User: I want to learn what makes an antibody better against this target, starting from the design below.

Target, Tail assembly chaperone from Hyphomicrobiales (possibly one domain of it): MEQIPDEPEPLPGAELYLSAFHDLSGDRQYGAMGGAGPIPWLALDRWAGRAGLDGDDFDRLVRMVRAVDAEWLADQAERAEAERQRQKRD

Starting design, an antibody Fv, VH then VL: VH: EVQLVESGGGLVQPGGSLRLSCAASGFFLSLYRMHWVRQAPGKGLEWVASIALFLGRISYADSVKGRFTISADTSKNTAYLQMNSLRAEDTAVYYCARLFAQESGGTILRGLDYWGQGTLVTVSS VL: DIQMTQSPSSLSASVGDRVTITCRASQSVSNAVAWYQQKPGSAPSLLIYSASYLQSGVPSRFSGSRSGTDFTLTISSLQPEDFATYYCQQNYSIRRLTFGQGTKVEIK

This is the structural model for those sequences.
């Protein structure tokens, strides 16, 4: 027996969107105080072009990556607030 | 259609264990922070735990820390709550919920936009 | 933890009344407060997020506002289907969410 039965693939879009998010995280802008900005739309557009995504697939990429990015930004904001509270106690 | 379905509740003796499941459909669980929230009979809502897989973030309420473990399986699009050392005060309906987040003009908008129907856990002698 | 103090704990009102429920945070939470409706026997559902944004599908008679650490849910003209318990919730600390104790609204 050289093959095991195929398990159902994970929802294929999740891995695509996480890959895009990770690839594009380096393109975000940061404010002077170190605050992270969102992944730029133009970066998403260029990434999608190289991946051959257009139409509804492009629209879905944007929605899914923005959802992941918003949660990442929320996590960054919470860490920044925790640091401000520590400094206020000093 | 976004849907969350909890299962695994039941009657258990103090000190016992149960594992709750939260099966998600209509969205990718790995892209969102997921929460467990419980409600004791006739009482208000109490946050229990959260997991954001893509961030590697897990958090617990003090009342359950060390006894409960939240986890998720992306291949099944399902979150779990392993409950050990159960006590009478853990009796509640347990809900799972999805935290939506949206960036808008430098502000992050957030809310628990979808909830399951809940599963009842009764801890009684 | 951030405490959310909700008042009143219950109220009775007639159809058509304007209803106001308040929630005070124990510290600044910016606009990161959501409001939920829970009907008997059902899970909570999101009404308002980020203090004042109306969730899709929620009737426009519901609104939210903020003044400092005070947050208000308003139902401009109470309807029979608005019989429910309402909860505020801070999500400023997304690792440790906290809810108000709830307000039960009874319709005469």
């Amino acid at each position: 027996m050289e093959q095991i039965p195929d398990e159902p693939e994970p929802l294929p879009g999740a891995e695509l969107y996480l890959s895009a998010f990770h690839d594009l995280s380096g393109d975000r802008q940061y404010g002077a105080m170190g605050g992270a900005g969102p992944i730029p739309w133009l970066a998403l557009d260029r990434w999608a072009g190289r991946a051959g995504l257009d139409g509804d697939d492009f629209d879905r990429l944007v929605r899914m990556v923005r959802a992941v990015d918003a949660e990442w930004l929320a996590d960054q904001a919470e860490r920044a607030e925790a640091e401000r509270q520590r400094q206020k106690r000093d | 259609e976004v849907q969350l379905v909890e299962s695994g509740g039941g009657l258990v003796q103090p000190g016992g264990s149960l594992r709750l499941s939260c099966a998600a459909s209509g969205f990718f669980l790995s892209l969102y922070r997921m929460h467990w929230v419980r409600q004791a009979p006739g009482k208000g809502l109490e946050w229990v735990a959260s997991i954001a897989l893509f961030l590697g973030r897990i958090s617990y309420a003090d009342s359950v820390k060390g006894r409960f473990t939240i986890s998720a399986d992306t291949s099944k699009n399902t979150a779990y709550l392993q409950m050990n050392s159960l006590r009478a005060e853990d009796t509640a309906v347990y809900y799972c919920a999805r935290l939506f987040a949206q960036e808008s003009g430098g502000t992050i908008l957030r809310g628990l936009d979808y909830w399951g129907q809940g599963t009842l856990v009764t801890v009684s002698s | 933890d951030i405490q959310m103090t909700q008042s009143p704990s219950s109220l009775s009102a007639s159809v058509g009344d304007r209803v106001t429920i308040t929630c005070r945070a124990s510290q600044s939470v910016s606009n990161a407060v959501a409001w939920y409706q829970q009907k008997p026997g059902s899970a909570p559902s999101l009404l308002i997020y980020s203090a004042s944004y109306l969730q899709s599908g929620v009737p426009s008679r519901f609104s939210g506002s903020r003044s400092g650490t005070d947050f208000t849910l308003t139902i401009s003209s109470l309807q029979p289907e608005d019989f429910a318990t309402y909860y505020c919730q801070q999500n400023y600390s997304i690792r440790r969410l906290t809810f108000g104790q709830g307000t039960k609204v009874e319709i005469k």

How does it sit before anything changes?

Model: It lies across two helical stretches of the target, roughly Ala14 to Phe21 and Met64 to Arg79, plus loop residues near Pro12 and Pro38. I number each chain sequentially and mark the binder's residues H: or L:; residues without a prefix are the target's.

In CDR-H1, H:Phe28 packs on Gly13, Ala14 and Tyr17, H:Leu31 on Leu18, Met64 and Val68, and H:Tyr32 on Ala67, while H:Arg33 forms salt bridges with Glu71 and Asp75. In CDR-H2, H:Phe54 covers Val68 and Glu71, H:Leu55 meets Trp72 and Asp75, and H:Arg57 pairs with Asp75. CDR-H3 lies along Ala70, Leu73, Ala74 and Pro38. CDR-L3 gathers around Glu78. Everything here, structures and outcomes alike, is inferred by a structure prediction model; nothing is measured.

User: The first candidate combines H:L55K, H:L99V and L:S93D. H:Leu55 packs on Trp72 and Asp75, H:Leu99 only grazes Glu71, and L:Ser93 hydrogen-bonds to Glu78. Keep, cut, or indifferent?

Model: Cut; predicted binding worsens by a large margin. The model finds no dependable placement, so there are no new contacts to read. One plausible factor is L:Asp93, which puts a negative charge where serine had bonded to the acidic Glu78. The starting design remains the reference.

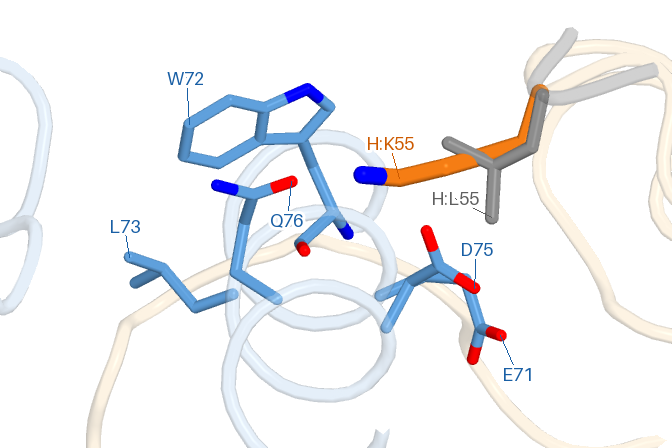
H:L55K modelled on the earlier design's pose, old side chain gray, new one orange, and target Glu71, Trp72, Leu73, Asp75 and Gln76 blue. Only one of the repeated predictions is pictured each time, with dashes for its possible hydrogen bonds; the discussion ignores those that don't recur across predictions.

User: Next, H:L31Y with H:F54Y. H:Leu31 sits among Leu18, Met64 and Val68; H:Phe54 packs on Val68 and Glu71. Would binding to the target suffer?

Model: Yes, and badly, according to the prediction. Again the complex has no pose worth trusting. Both mutations add a polar hydroxyl beside largely greasy target residues, which may be part of the trouble, though the pair can't be separated. The reference is unchanged.

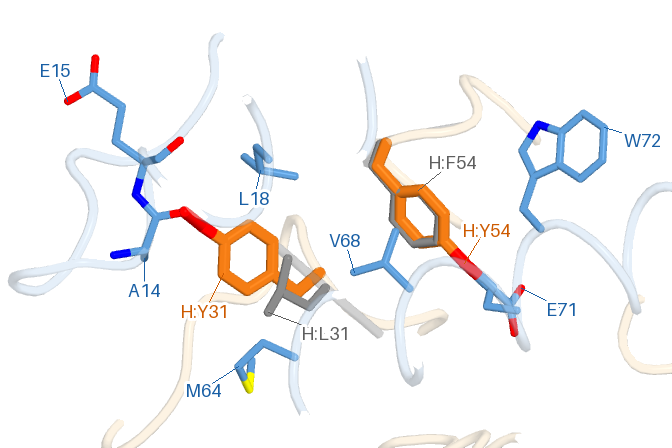
H:L31Y and H:F54Y beside target Ala14, Glu15, Leu18, Met64, Val68, Glu71 and Trp72.

User: What about H:S30L, H:L31W and L:S93Y? H:Ser30 lightly brushes Ala14 and Leu18, H:Leu31 has the packing you described, and L:Ser93 has its hydrogen bond to Glu78. Should we expect improvement?

Model: No, expect a steep decline. The modelled interface can't be placed reliably. The tryptophan is greasy but much larger than leucine, so crowding at H:31 is possible; swapping the small L:Ser93 for tyrosine could matter as well. The starting design stays the reference.

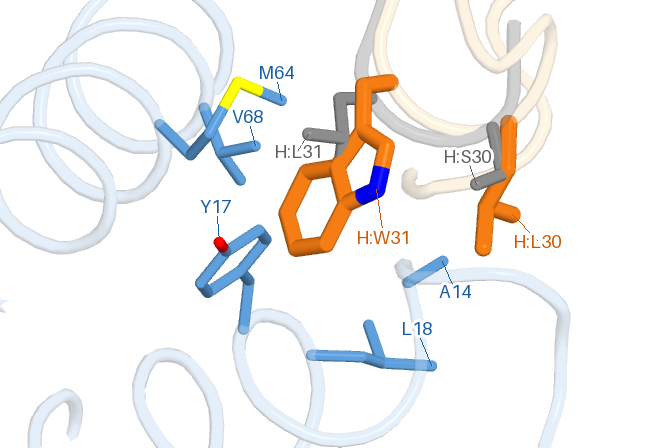
H:L31W and H:S30L near target Ala14, Tyr17, Leu18, Met64 and Val68.

User: Now H:L55R plus H:E103D. H:Leu55 touches Trp72 and Asp75, and H:Glu103 in CDR-H3 packs on Pro38 and Leu73. Would the complex be more or less stable?

Model: Much less stable, by prediction, with no settled pose. That isn't obvious from charge, since an arginine near Asp75 looks sensible. H:Asp103 is a shorter acid that may reach less well, but nothing here isolates it. The reference holds.

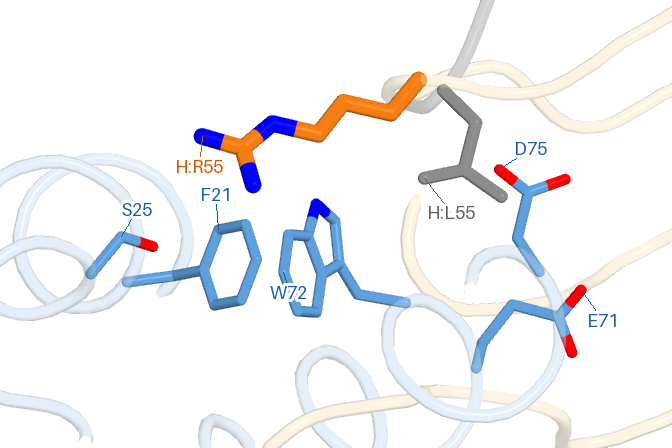
H:L55R modelled on the earlier design's pose, with target Phe21, Ser25, Glu71, Trp72 and Asp75.

User: Consider H:F28V, H:R57Y and H:I108L. H:Phe28 packs on Gly13, Ala14 and Tyr17. H:Arg57 bridges to Asp75 but lies near the like-charged Arg79. H:Ile108 packs on Leu73 and Ala74. Does the binder hold on more or less avidly?

Model: Less avidly, it seems; the predicted loss is plain. This time the contacts can be read, in a shifted pose. H:Val28 keeps only Ala14, H:Tyr57 merely skims Arg79, and H:Leu108 moves to Ala70 and Glu71. H:Arg110 gains a salt bridge with Glu71, but H:Arg33 loses its bridge to Asp75. Lost aromatic bulk at H:28 and lost charge at H:57 both fit the decline. The starting design is still the reference.

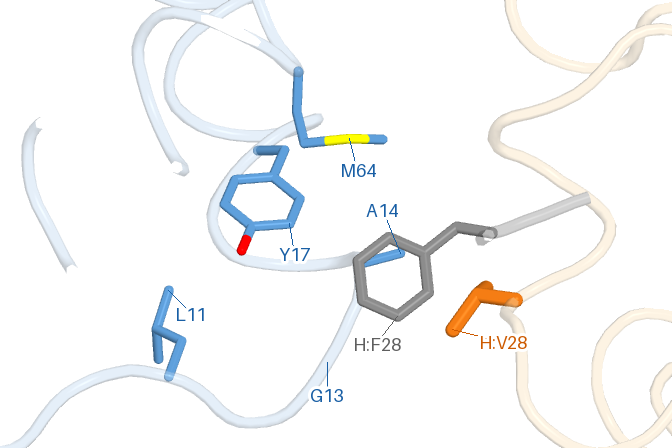
H:F28V near target Leu11, Gly13, Ala14, Tyr17 and Met64.

User: Give me a call on H:A52V with L:N91T. Neither H:Ala52 in CDR-H2 nor L:Asn91 in CDR-L3 has a steady target contact. Keep, cut, or indifferent?

Model: Keep; binding is predicted to improve. H:Val52 now packs on Glu71, while L:Thr91 still touches nothing steadily. H:Phe54 adds Leu18, H:Ile108 trades Leu73 for Ala70, and H:Arg110 bridges to Glu71. Against that, H:Arg33 loses its bridge to Asp75 and H:Glu103 leaves Leu73. Valine's extra nonpolar bulk is a reasonable explanation, though not an isolated one. Both mutations carry forward in the new reference.

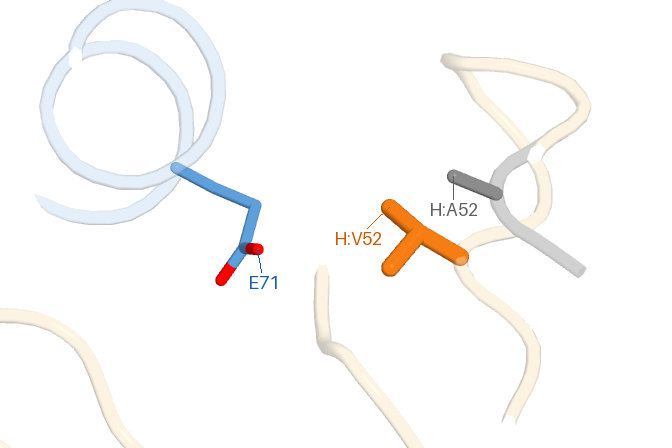
H:A52V beside target Glu71.

User: On that reference, take H:R33M and H:R57N. H:Arg33 packs on and bridges to Glu71; H:Arg57 bridges to Asp75, still close to Arg79. Would binding suffer?

Model: Yes, the model expects it to suffer heavily, and it offers no trustworthy pose. The likeliest reason is charge: two positive side chains facing target acids become neutral together. Which loss costs more is unknown. The reference keeps both arginines.

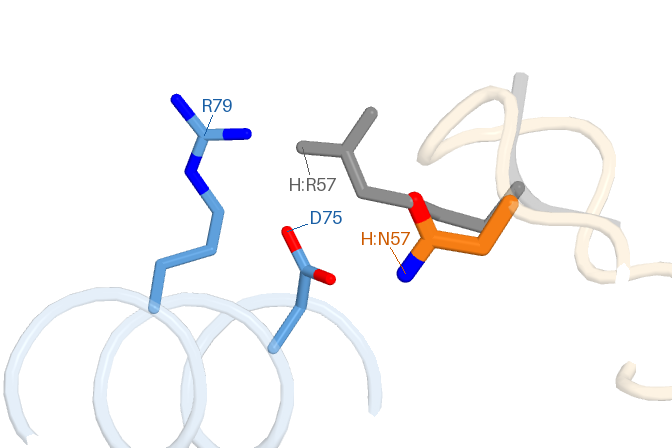
H:R57N modelled on the earlier design's pose, with target Asp75 and Arg79.

User: If we introduce H:L55R, L:Y53N and L:R95S, should we expect improvement? H:Leu55 now packs on Glu71, Trp72 and Asp75. L:Tyr53 in CDR-L2 has no steady contact. L:Arg95 packs on Glu78 and bridges to it.

Model: Yes, improvement is predicted. H:Arg55 still packs on Trp72 and Asp75, and adds a salt bridge to Asp75 and a hydrogen bond to Gln76. L:Ser95 gives up the charge pair but hydrogen-bonds to Glu78 through both backbone and side chain. L:Asn53 remains uninvolved. H:Arg33 regains Asp75, H:Phe54 reaches Phe21 and H:Glu103 returns to Leu73, while H:Ile108 leaves Ala70 and H:Arg110 loses Glu71.

Arginine's charge suits Asp75, so H:L55R is evidently tolerable in this setting, despite its earlier appearance beside H:E103D. All three mutations join the reference.

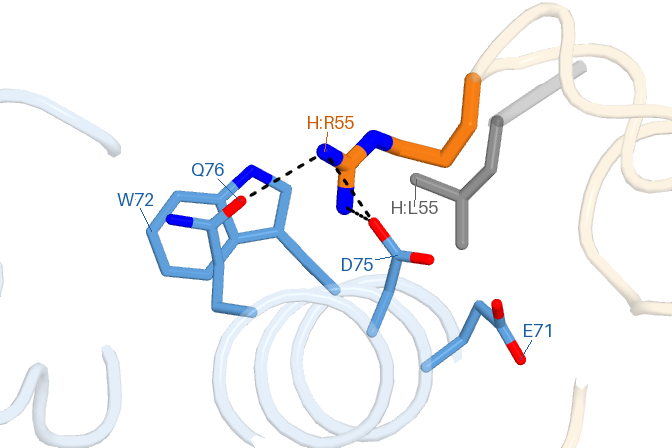
H:L55R with target Glu71, Trp72, Asp75 and Gln76.

User: Then H:R57Y with L:I94L. H:Arg57 packs on Asp75 and Arg79 and bridges to Asp75. L:Ile94 packs on Ala74 and Asp75, and its backbone hydrogen-bonds to Glu78. More or less stable?

Model: Far less stable, by prediction, even though the contacts remain readable. H:Tyr57 only skims Arg79. L:Leu94 keeps Ala74 and the backbone bond but drops Asp75, and H:Leu31 loses Tyr17. The missing salt bridge at H:57 is the clearest change, though L:I94L may contribute. The reference stands.

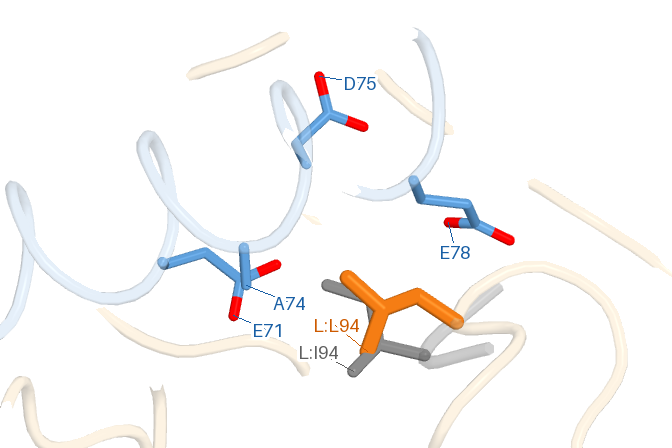
L:I94L near target Glu71, Ala74, Asp75 and Glu78.

User: How about H:F28L, H:R57Y and H:R110Y? H:Phe28 packs on Gly13, Ala14 and Tyr17, H:Arg57 is as before, and H:Arg110 just grazes Ala74. More or less avid?

Model: Much less avid, it seems, with the modelled placement lost. Leucine is greasy but not aromatic, and tyrosine at H:57 again removes a positive charge, so either could hurt. H:Arg110 had little contact to lose. The reference is unchanged.

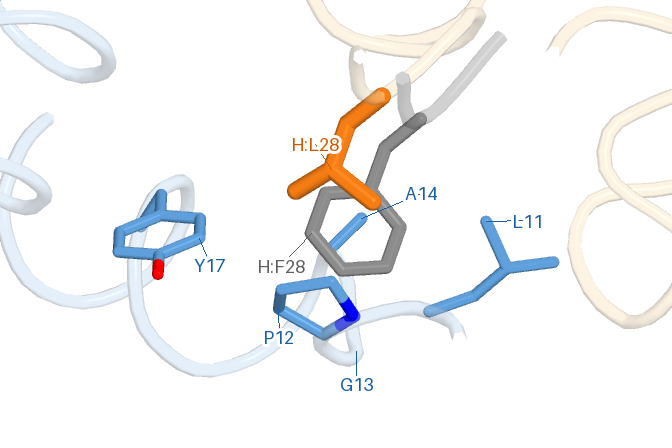
H:F28L with target Leu11, Pro12, Gly13, Ala14 and Tyr17.

User: Give me a call on H:S30F, H:R33M and L:Y92R. H:Ser30 grazes Ala14, H:Arg33 bridges to both Glu71 and Asp75, and L:Tyr92 skims Glu78 and Glu81.

Model: Cut; predicted binding worsens greatly, and no reliable pose emerges. H:R33M is the natural suspect, since it removes a charge that pairs with two acids. L:Arg92 would bring a positive charge near glutamates, yet that doesn't rescue the combination. The reference remains.

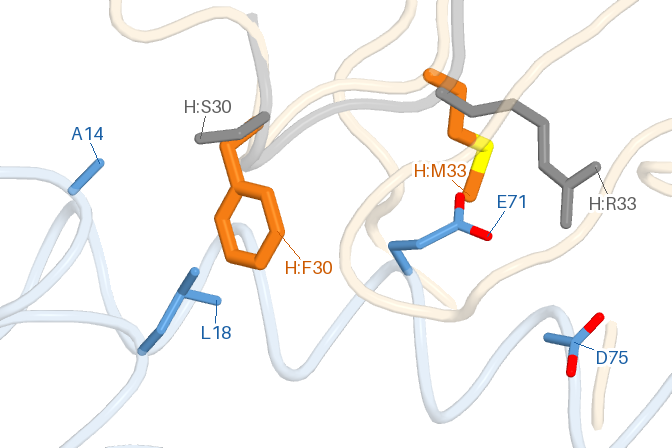
H:S30F and H:R33M modelled on the earlier design's pose, with target Ala14, Leu18, Glu71 and Asp75.

User: If H:F54E, H:E103V and L:S93R were made, would binding suffer? H:Phe54 packs on Leu18, Phe21, Val68 and Glu71, H:Glu103 on Pro38 and Leu73, and L:Ser93 hydrogen-bonds to Glu78.

Model: Yes, severely, by prediction; the model can't settle the complex. H:F54E looks the most costly on chemistry, placing a negative charge among greasy residues and near Glu71. The other two could add to the damage. None is carried forward.

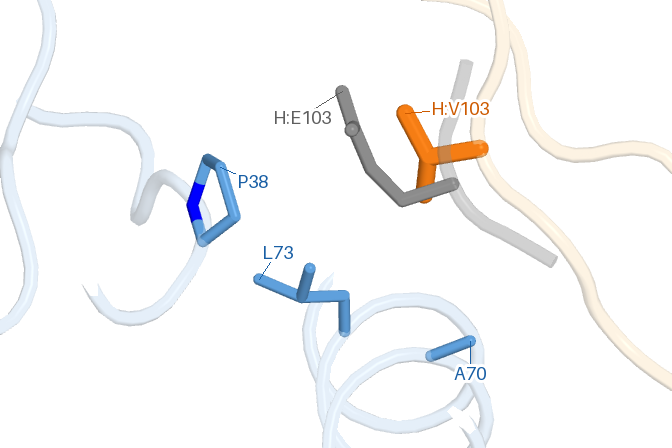
H:E103V modelled on the earlier design's pose, with target Pro38, Ala70 and Leu73.

User: Should H:A101E and L:I94H improve things? H:Ala101 in CDR-H3 packs on Ala70; L:Ile94 packs on Ala74 and Asp75, with its backbone bond to Glu78.

Model: No, expect a large decline, with no dependable modelled pose. H:Glu101 would add negative charge on a surface already rich in acids, and histidine is more polar than isoleucine against Ala74. Their shares can't be divided. The reference holds.

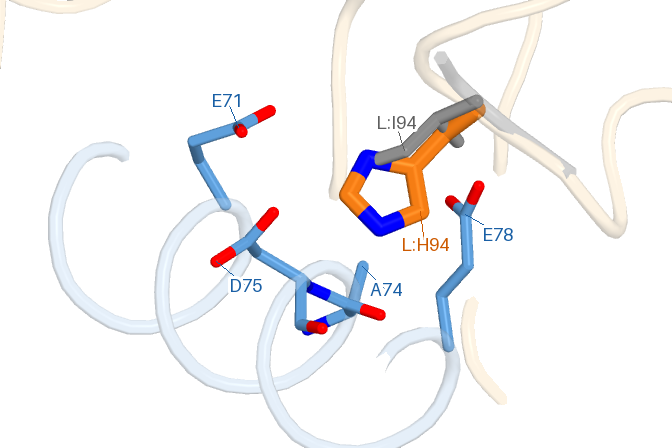
L:I94H modelled on the earlier design's pose, with target Glu71, Ala74, Asp75 and Glu78.

User: A gentler set: H:R33K, L:S93A and L:I94L. H:Arg33 bridges to Glu71 and Asp75, L:Ser93 hydrogen-bonds to Glu78, and L:Ile94 is as before. More or less stable?

Model: Far less stable, the model predicts, and the pose is gone. Lysine keeps the positive charge, so charge alone at H:33 doesn't save this candidate. L:Ala93 can't make the serine side chain's hydrogen bond, which may matter. The reference is kept.

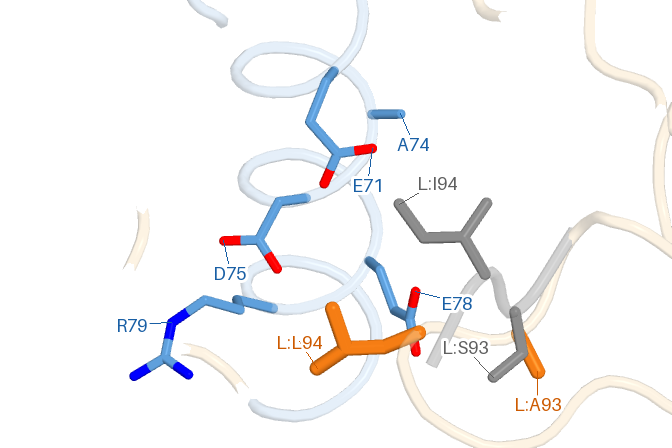
L:I94L and L:S93A modelled on the earlier design's pose, with target Glu71, Ala74, Asp75, Glu78 and Arg79.

User: After H:A101L, H:Q102E and L:S95A, is binding more or less avid? H:Ala101 packs on Ala70, H:Gln102 grazes it, and L:Ser95 makes backbone and side-chain hydrogen bonds to Glu78.

Model: Apparently neither; predicted binding is about the same. H:Leu101 covers Ala70 and Glu71, H:Glu102 still only grazes Ala70, and L:Ala95 barely meets Glu78. H:Arg33 loses its bridge to Asp75, H:Arg55 its bond to Gln76, and H:Arg57 its packing on Asp75. Added greasy contact may be offsetting lost polar ones. With no gain, the reference stays as it was.

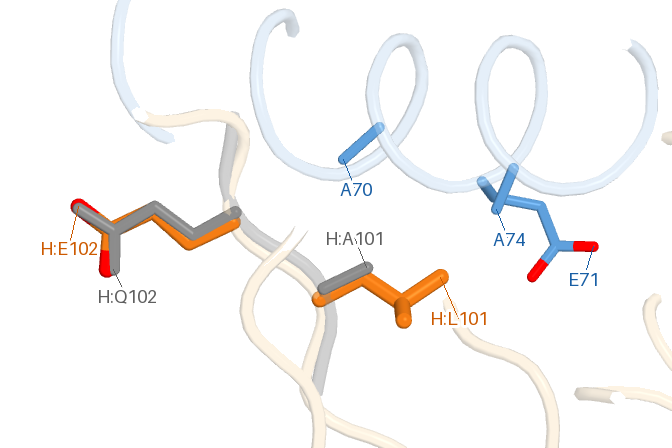
H:A101L and H:Q102E near target Ala70, Glu71 and Ala74.

User: And H:Y32W with L:I94Y: keep, cut, or indifferent? H:Tyr32 packs on Ala67, and L:Ile94 has its usual contacts with Ala74, Asp75 and Glu78.

Model: Cut; binding is predicted to worsen greatly. H:Trp32 still packs on Ala67, but L:Tyr94 keeps only Ala74, losing Asp75 and the backbone bond to Glu78. H:Ile108 gains Ala70 and H:Arg110 bridges to Glu71, while H:Leu31 leaves Met64, H:Phe54 leaves Phe21 and H:Arg33 loses its bridge to Asp75. The bulkier L:94 side chain may disturb that edge. The reference is unchanged.

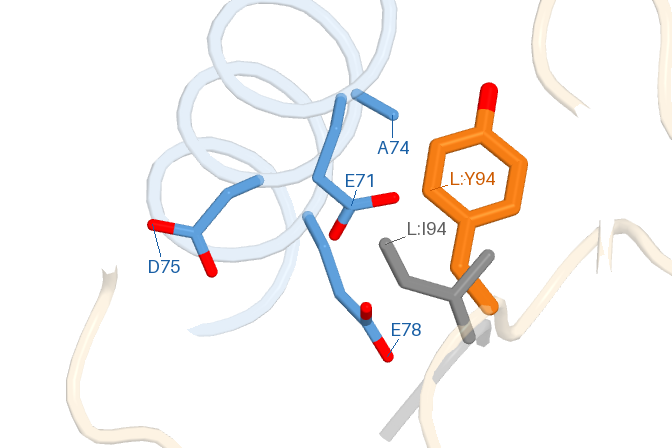
L:I94Y with target Glu71, Ala74, Asp75 and Glu78.

User: Would H:F28Y with H:G111R make binding suffer? H:Phe28 packs on Gly13, Ala14 and Tyr17; H:Gly111 in CDR-H3 has no steady contact.

Model: No, binding is predicted to improve. H:Tyr28 packs on the same three residues, and H:Arg111 still has no steady contact. H:Ile108 gains Ala70, while H:Arg57 loses packing on Asp75 but keeps its salt bridge, and H:Glu103 leaves Leu73. These contacts don't really explain the gain; they show only that an aromatic ring remains at H:28. Both mutations enter the reference.

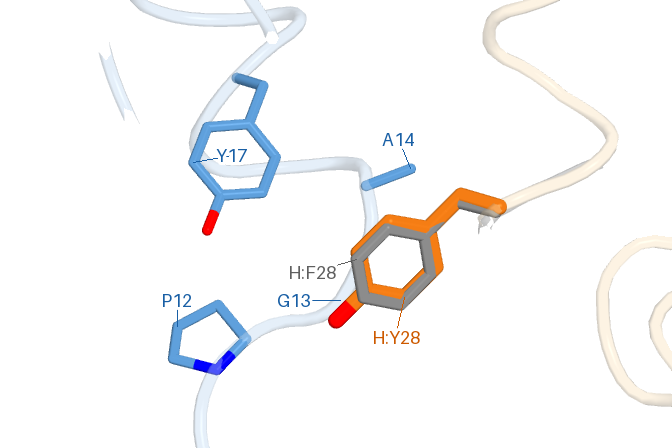
H:F28Y near target Pro12, Gly13, Ala14 and Tyr17.

User: Which design comes out on top overall?

Model: This last reference, predicted to bind far better than the starting design. It carries H:F28Y, H:A52V, H:L55R, H:G111R, L:Y53N, L:N91T and L:R95S.

Best design, VH then VL: VH: EVQLVESGGGLVQPGGSLRLSCAASGFYLSLYRMHWVRQAPGKGLEWVASIVLFRGRISYADSVKGRFTISADTSKNTAYLQMNSLRAEDTAVYYCARLFAQESGGTILRRLDYWGQGTLVTVSS VL: DIQMTQSPSSLSASVGDRVTITCRASQSVSNAVAWYQQKPGSAPSLLIYSASNLQSGVPSRFSGSRSGTDFTLTISSLQPEDFATYYCQQTYSISRLTFGQGTKVEIK

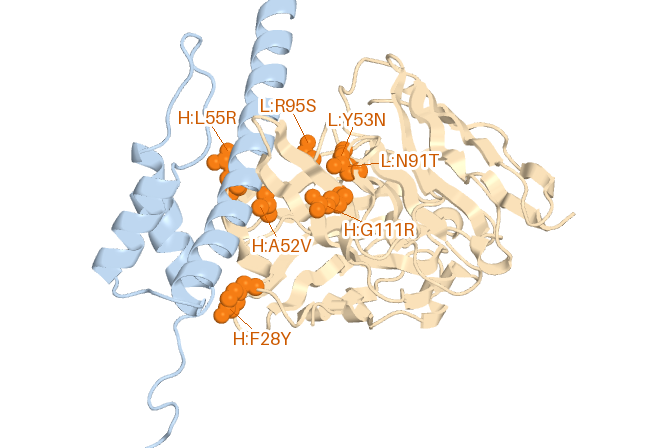
The whole final complex, target pale blue and binder pale orange, with side chains that differ from the start as orange spheres.

User: So what does this target want from a binder?

Model: The predictions favor a greasy centre ringed by well-placed charge. At H:28, an aromatic side chain suits Gly13, Ala14 and Tyr17; candidates with valine or leucine there fared worse. Leucine at H:31 and phenylalanine at H:54 fill the groove around Leu18, Met64 and Val68, and every candidate replacing either did badly. Valine at H:52 adds packing on Glu71.

For the acids Glu71 and Asp75, keep arginine at H:33 and H:57; every candidate that changed them lost ground, always with other mutations present. Arginine at H:55 also suits Asp75 and Gln76, though it failed once beside H:E103D. Around Glu78, the predictions favor serine at L:93 and isoleucine at L:94, while L:95 looks more forgiving. Keep H:Glu103 against Pro38, and a small or greasy residue at H:101.

Avoid negative charge facing Glu71 or Glu78, polar groups in the greasy groove, and neutral replacements for the arginines. Most mutations came in groups, so treat these as leanings rather than rules. Whether any of these designs really binds is unknown.